# Shaping a nanobody against a PCP reductase family protein

The target, from an Omnitrophica bacterium: MTDSPKVNADFPWDSDAAAKFQEMLRRMPVFARPMAERPVARKAEQLAVAGGQSAVSVRYLIDAFFEVTPFGFHGPMMTDMEAVGLDYRSFGHPRDYTRG

The starting nanobody: QVQLVESGGGLVQAGGSLRLSCAASERISSFPAMGWFRQAPGKEREFVAAISTIDGRTDYADSVKGRFTISRDNNKNTISLQMNSLKPEDTAVYYCAAATAPDGGSFGDITVHWGQGTQVTVSS

Predicted starting complex, target first:
Amino acid sequence: MTDSPKVNADFPWDSDAAAKFQEMLRRMPVFARPMAERPVARKAEQLAVAGGQSAVSVRYLIDAFFEVTPFGFHGPMMTDMEAVGLDYRSFGHPRDYTRG
Amino acid sequence: QVQLVESGGGLVQAGGSLRLSCAASERISSFPAMGWFRQAPGKEREFVAAISTIDGRTDYADSVKGRFTISRDNNKNTISLQMNSLKPEDTAVYYCAAATAPDGGSFGDITVHWGQGTQVTVSS
């Protein structure tokens, strides 16, 4: 296997994190999902590894989404996170961060 | 009504370089994300590179990281893809993509606009 972590390959995910990731993806238009799925999964796995973790938890999924998603899409991202129960505020991501 | 026009494709020997350009019919700041996808014959369209037009952050597919560089020029309403150290595996039609969402929407409201594509052929 490669060094690049994948959702469906070498690095495990907590079941809640994996389910919520799939719910986020299902809310995207089908043709846009490739722009998000692999980059977010790779980043989440990288962050979990860097943090010394053995699996991707919800925290790392959330952090990965904020890191990968262009700022212009953070509003839509946060709206969908709220809908699927990803509590991004509890991990230090204020909703209105563009205002300072 | 958004138009994206790719240019810069062609035939190049392995190890060579090409620079693709994508001109947008609107200011590229209207598209929070832009990028490049590619499709080889008989394969699914795959992500290559993306850039935030707002802050310039980039992302790359693992297969091209270190060899390809995406950039933007807000004044010219273009993004570009510098492709170095090209391999036969990079042979594909390269598509420019631009994504936007309406104010107050969710991910389901994101629209992706595609260019017509430009052929890149890397011979061994």

The target site is mostly helical, with nonpolar residues such as Met28, Met35 and Phe73 alongside charged Arg27, Arg42 and Asp80. Numbering is sequential along each chain, with no antibody scheme. All structures and binding effects here, however believable, are computed rather than measured.

## The CDR2 and CDR3 loops

Q: How does T53S+S106T+I110L compare with the starting nanobody?

A: Predicted affinity is lower. The original Ile110 rests against target Pro29 and Phe73, while the other two positions contribute little contact. The variant has no reliable placement, leaving the cause unclear.

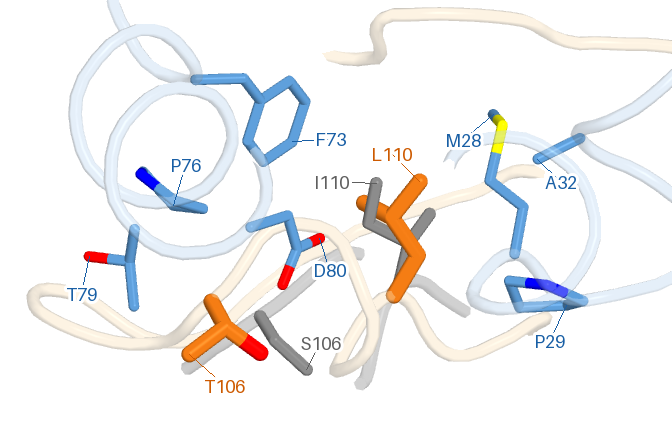
I110L and S106T near target Pro29, Phe73 and Thr79, with old side chains gray, new ones orange and target residues blue. Throughout, dashed lines are the polar contacts of just the one model drawn; the description keeps to bonds found in a majority of the models.

Q: What does I54S do in CDR2?

A: It outperforms the start in silico and is kept. Ile54 has no stable partner, whereas serine grazes target Phe71. Shedding an unused hydrophobic side chain may help.

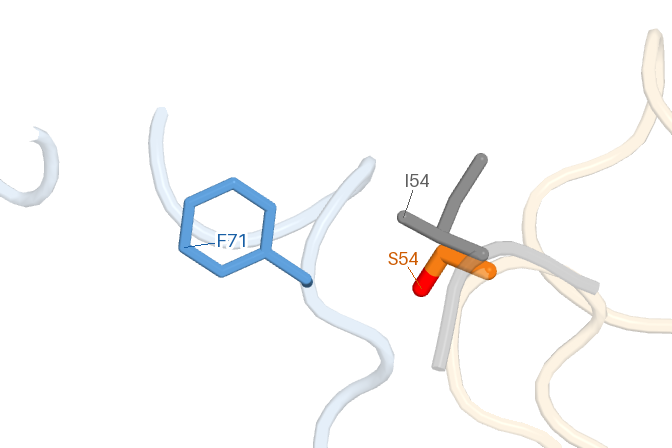
I54S beside target Phe71.

Q: What follows from adding T100S in CDR3?

A: Predicted affinity is higher, making this the best design so far. Both side chains only brush target Phe73, so local contacts do not explain the gain. Elsewhere, binder Ala50 now meets target Met35.

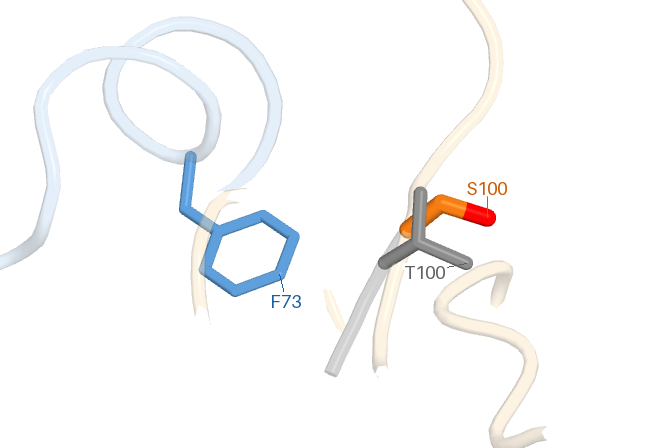
T100S beside target Phe73.

Q: How does S54A+D59Q+S106P fare?

A: It is inferior by the score and is dropped. Neutral glutamine loses Asp59's salt bridge to target Arg42, a plausible cost. However, the other replacements also loosen contacts with target Phe71 and Thr79.

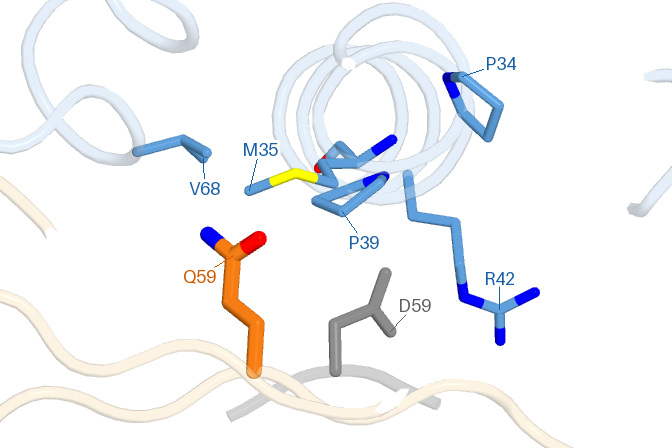
D59Q near target Pro39 and Arg42.

## CDR1 and CDR3 around target Phe73 and Asp80

Q: What is the effect of P32L+S100R+G105N?

A: Predicted affinity is far lower. Beforehand, Pro32 in CDR1 lies against target Gly72 and Phe73, and Gly105's backbone hydrogen-bonds to target Thr79. Larger residues may crowd this region, but no dependable model shows how.

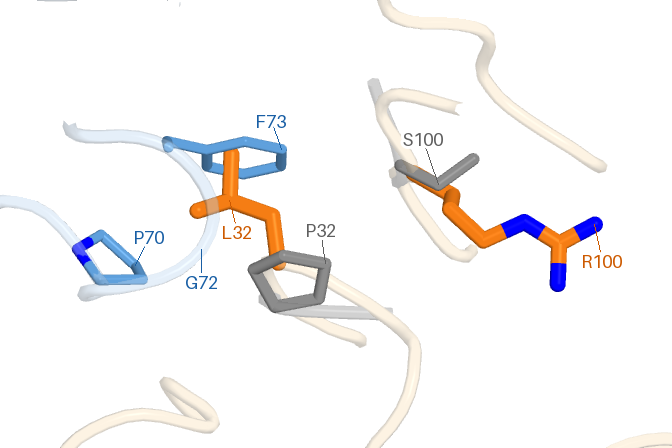
P32L and S100R overlaid on the earlier pose, near target Gly72 and Phe73.

Q: And S54A+G105W+G108Y?

A: It underperforms badly in silico, with no trustworthy arrangement. The two glycines had made backbone hydrogen bonds to target Thr79 and Arg27, respectively. Bulky rings might prevent such close approaches.

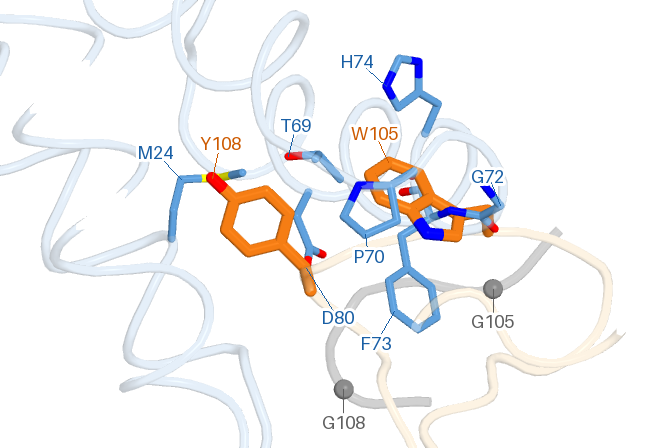
G108Y and G105W overlaid on the earlier pose, near target Met24, Phe73 and Asp80.

Q: Does F107L change anything?

A: The design is about level by the score, so Phe107 stays. Leucine loses the ring's contacts with target Met24 and Arg27 but keeps Met28, Pro76, Met77 and Asp80. Aromaticity therefore seems dispensable in this largely nonpolar pocket.

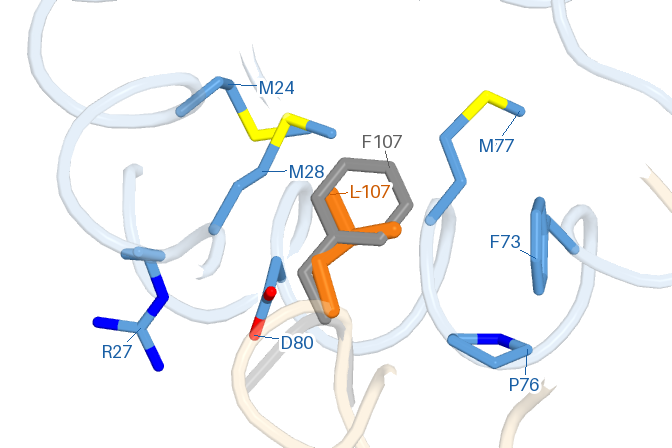
F107L among target Met24, Met28, Pro76 and Met77.

Q: What does S106P do alone?

A: It lowers predicted affinity. Serine sits against target Thr79, whereas proline only skims that helix and may restrict the loop's shape. This could account for some of the loss with S54A+D59Q+S106P.

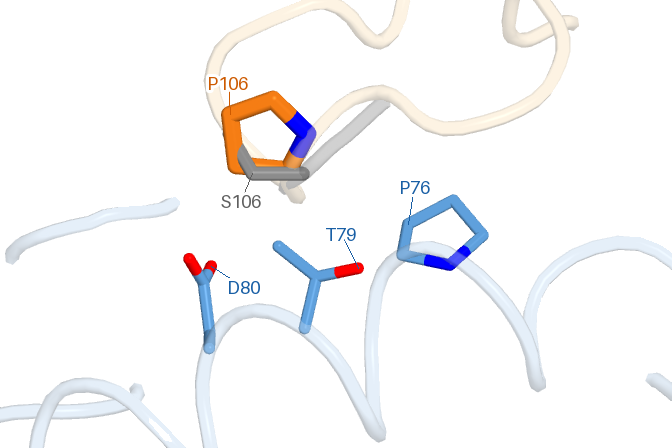
S106P beside target Pro76, Thr79 and Asp80.

Q: Where does P32I+R57E+S100A stand?

A: It is far inferior by the score and cannot be placed reliably. It alters two residues beside target Phe73 and reverses the charge of binder Arg57, which had hydrogen-bonded to target Val68's backbone. These effects cannot be separated.

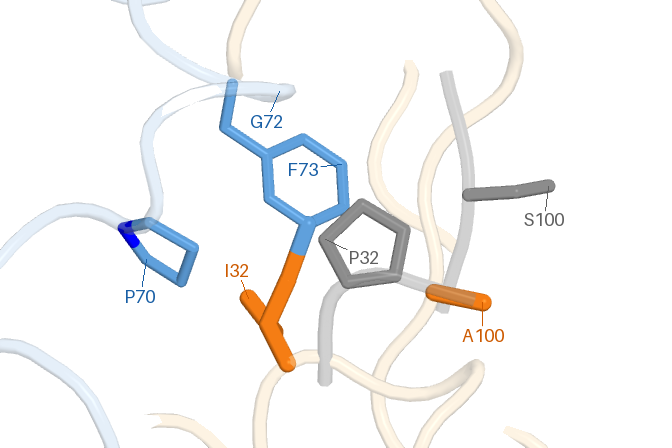
P32I and S100A near target Pro70, Gly72 and Phe73.

Q: What happens with A101I?

A: Predicted affinity is much lower. Ala101 fits against target Phe73, and a branched side chain probably lacks room there, although the variant's geometry is uncertain.

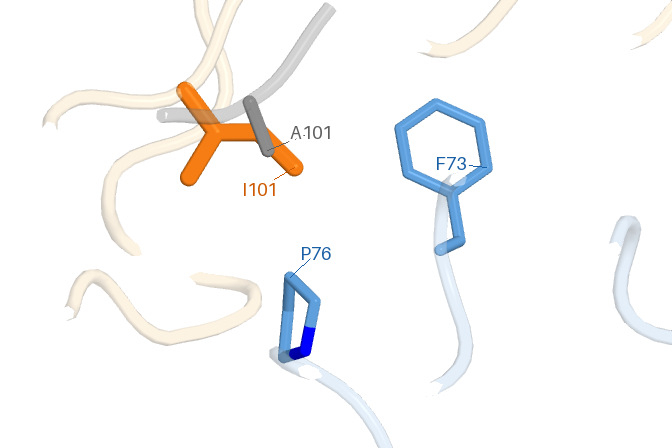
A101I near target Phe73 and Pro76.

Q: How does S106Y+F107D+V112I compare?

A: It underperforms heavily in silico, and no convincing complex emerges. Aspartate would bring negative charge into Phe107's pocket, beside target Asp80. That is a likely penalty, though the other replacements may disturb contacts with target Thr79 and Phe31.

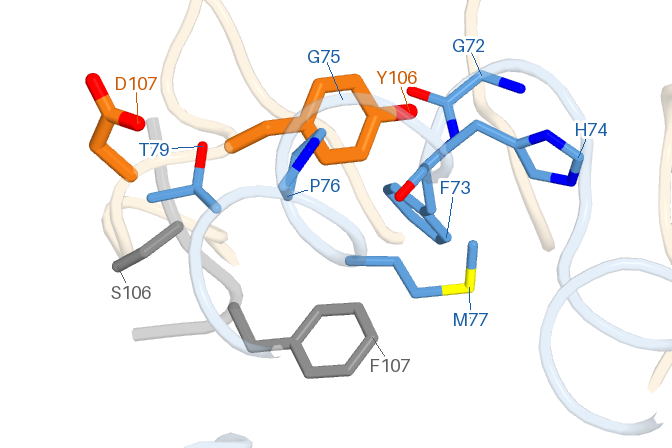
F107D and S106Y overlaid on the earlier pose, near target Phe73, Pro76 and Thr79.

Q: What about F107S?

A: Predicted affinity is lower. Serine keeps the backbone hydrogen bond to target Asp80 and adds one through its hydroxyl, but packs only against target Met28. The new bond apparently cannot repay the lost hydrophobic contact.

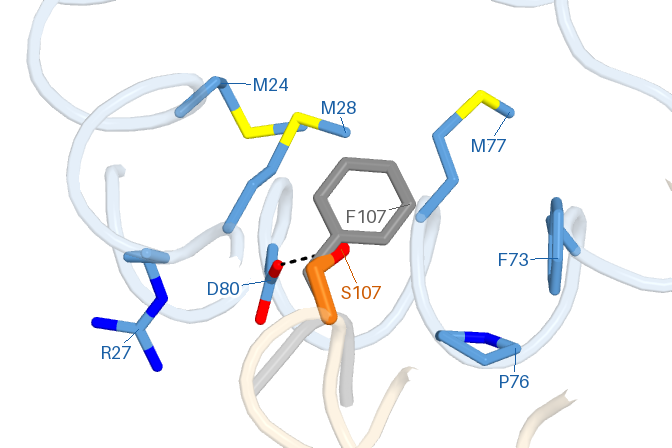
F107S among target Met28, Met77 and Asp80.

Q: How does G108L fare next door?

A: By the score, it is far inferior. Leucine leans on target Arg27, but glycine's backbone-to-backbone hydrogen bond with that residue disappears, as does binder Ala50's contact with target Met35. Glycine probably lets the two backbones meet.

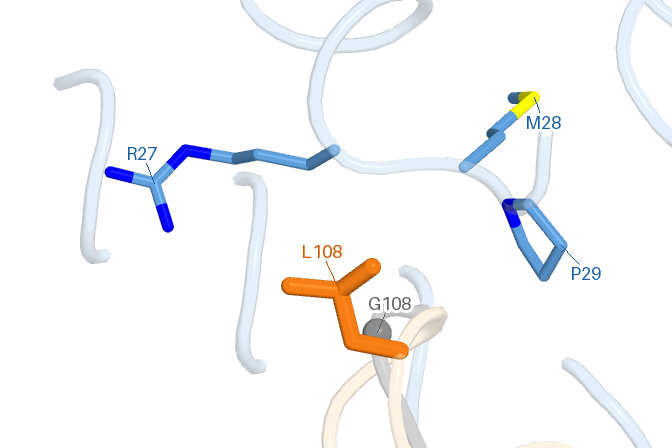
G108L beside target Arg27, Met28 and Pro29.

Q: What does A33F do in CDR1?

A: It underperforms in silico. Alanine only brushes target Met35 and Phe73, while phenylalanine presses against both and reaches target Pro70. The added contacts do not explain the loss.

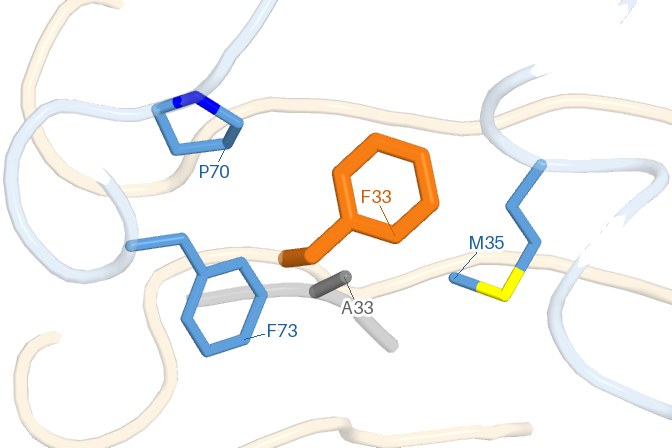
A33F among target Met35, Pro70 and Phe73.

Q: And its neighbor, P32E?

A: Predicted affinity is lower. Glutamate still meets target Gly72 and Phe73, but the nanobody shifts, gaining contacts that include target Thr69 and Phe71 while losing others at Pro34, Met35 and Val68. Proline's rigidity may help set the orientation.

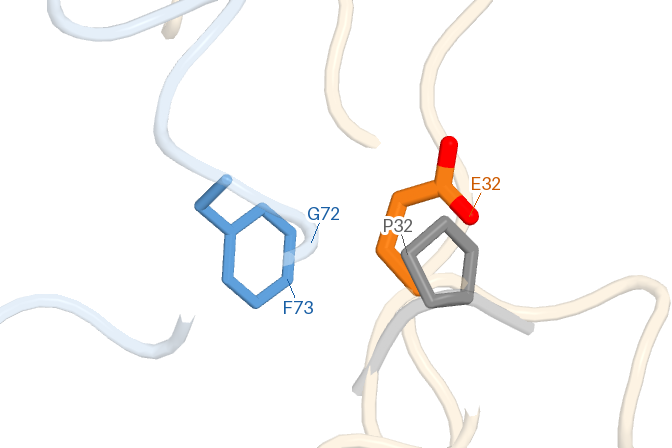
P32E near target Gly72 and Phe73, with the old binder overlaid on the new pose.

Q: What comes of G105S+F107M+I110L?

A: The design is inferior by the score. Met107 retains much of the pocket contact, and Leu110 still meets target Pro29 and Phe73. Ser105 lacks glycine's backbone bond to target Thr79, but no single replacement can be blamed.

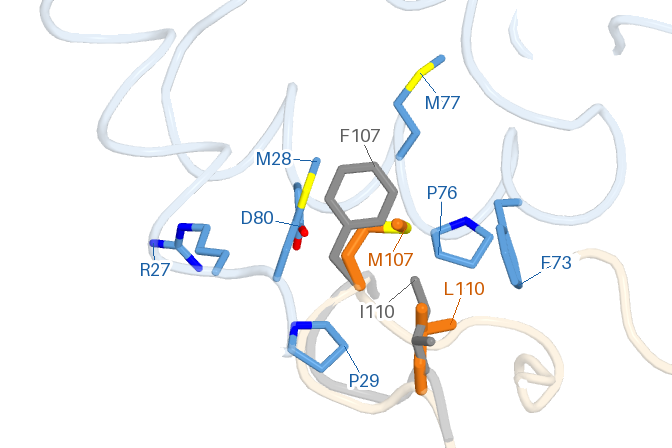
F107M and I110L near target Met28, Pro29 and Phe73.

Q: How does F107A compare?

A: Predicted affinity is far lower, despite new contacts elsewhere. Alanine keeps only the packing against target Met28 and the backbone bond to target Asp80. It presumably leaves the pocket underfilled, without serine's extra hydrogen bond to soften the loss.

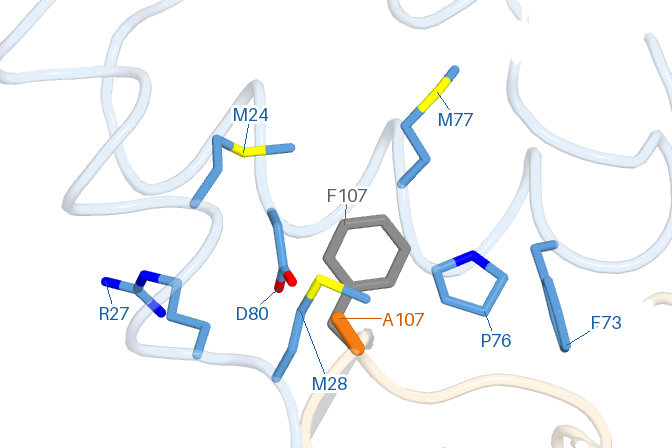
F107A among target Met24, Met28, Met77 and Asp80.

## The surface around target Met35 and Pro70

Q: What is the effect of S52F+A99L+G105D?

A: It far outperforms the best design so far in silico, and all three replacements are kept. Where Ala99 meets only target Phe73, leucine also reaches target Ala32 and Met35. Phe52 turns a glancing contact with target Pro70 into firm packing, while Asp105 gives up the backbone bond to target Thr79. Fuller hydrophobic coverage is the likely benefit, though no replacement is tested alone.

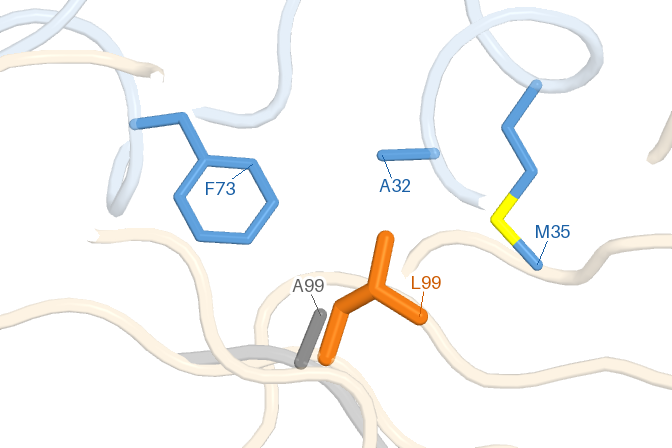
A99L among target Ala32, Met35 and Phe73.

Q: How does A33D+F52Y+R57I fare on that background?

A: Predicted affinity is much lower. Tyr52 leaves target Pro70 for Met35 and Pro39, Ile57 loses arginine's bond to target Val68, and Asp33 puts charge near nonpolar target Met35. Binder Leu99 also loses target Phe73. A new salt bridge from binder Asp59 to target Arg38 apparently cannot compensate.

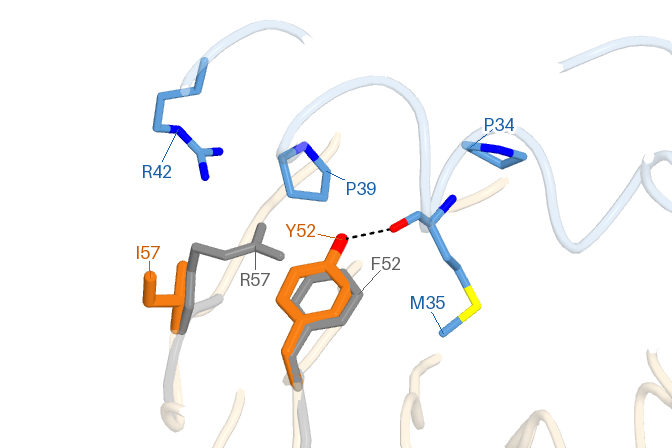
F52Y and R57I near target Met35, Pro39 and Arg42, with the old binder overlaid on the new pose.

## The whole interface

The best design overall carries S52F+I54S+A99L+T100S+G105D, and its predicted affinity is far higher than the starting nanobody's.

Its sequence: QVQLVESGGGLVQAGGSLRLSCAASERISSFPAMGWFRQAPGKEREFVAAIFTSDGRTDYADSVKGRFTISRDNNKNTISLQMNSLKPEDTAVYYCAALSAPDGDSFGDITVHWGQGTQVTVSS

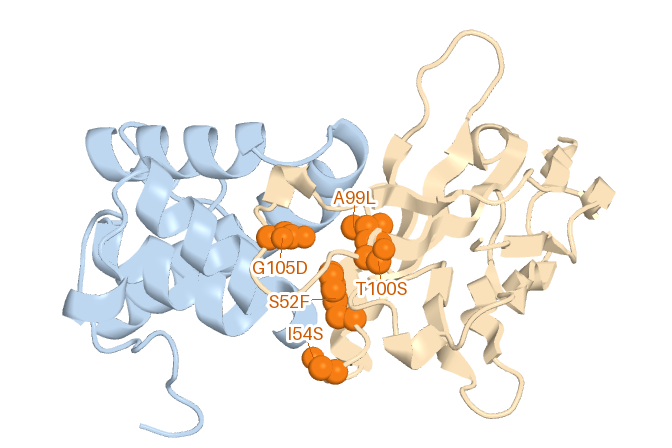
The final complex, with the target pale blue, the binder pale orange and side chains that differ from the start as orange spheres.

The predictions favor a large hydrophobic side chain at binder position 107, either phenylalanine or leucine, against target Met28, Pro76 and Met77. They also favor the combination containing Leu99 and Phe52, which cover target Ala32, Met35, Phe73 and Pro70. Serine is preferred to the original residues at the lightly engaged positions 54 and 100.

Around this core, the favored binder keeps rigid Pro32 and small Ala101 against target Phe73, Gly108 bonded to target Arg27, and Ala33 and Ser106 unchanged. Binder Arg57 and Asp59 supply polar links to target Val68 and Arg42, though their value is inferred only from combined replacements. The predictions argue against small or charged residues at 107, proline at 106, glutamate at 32, and added bulk at 33, 101 or 108.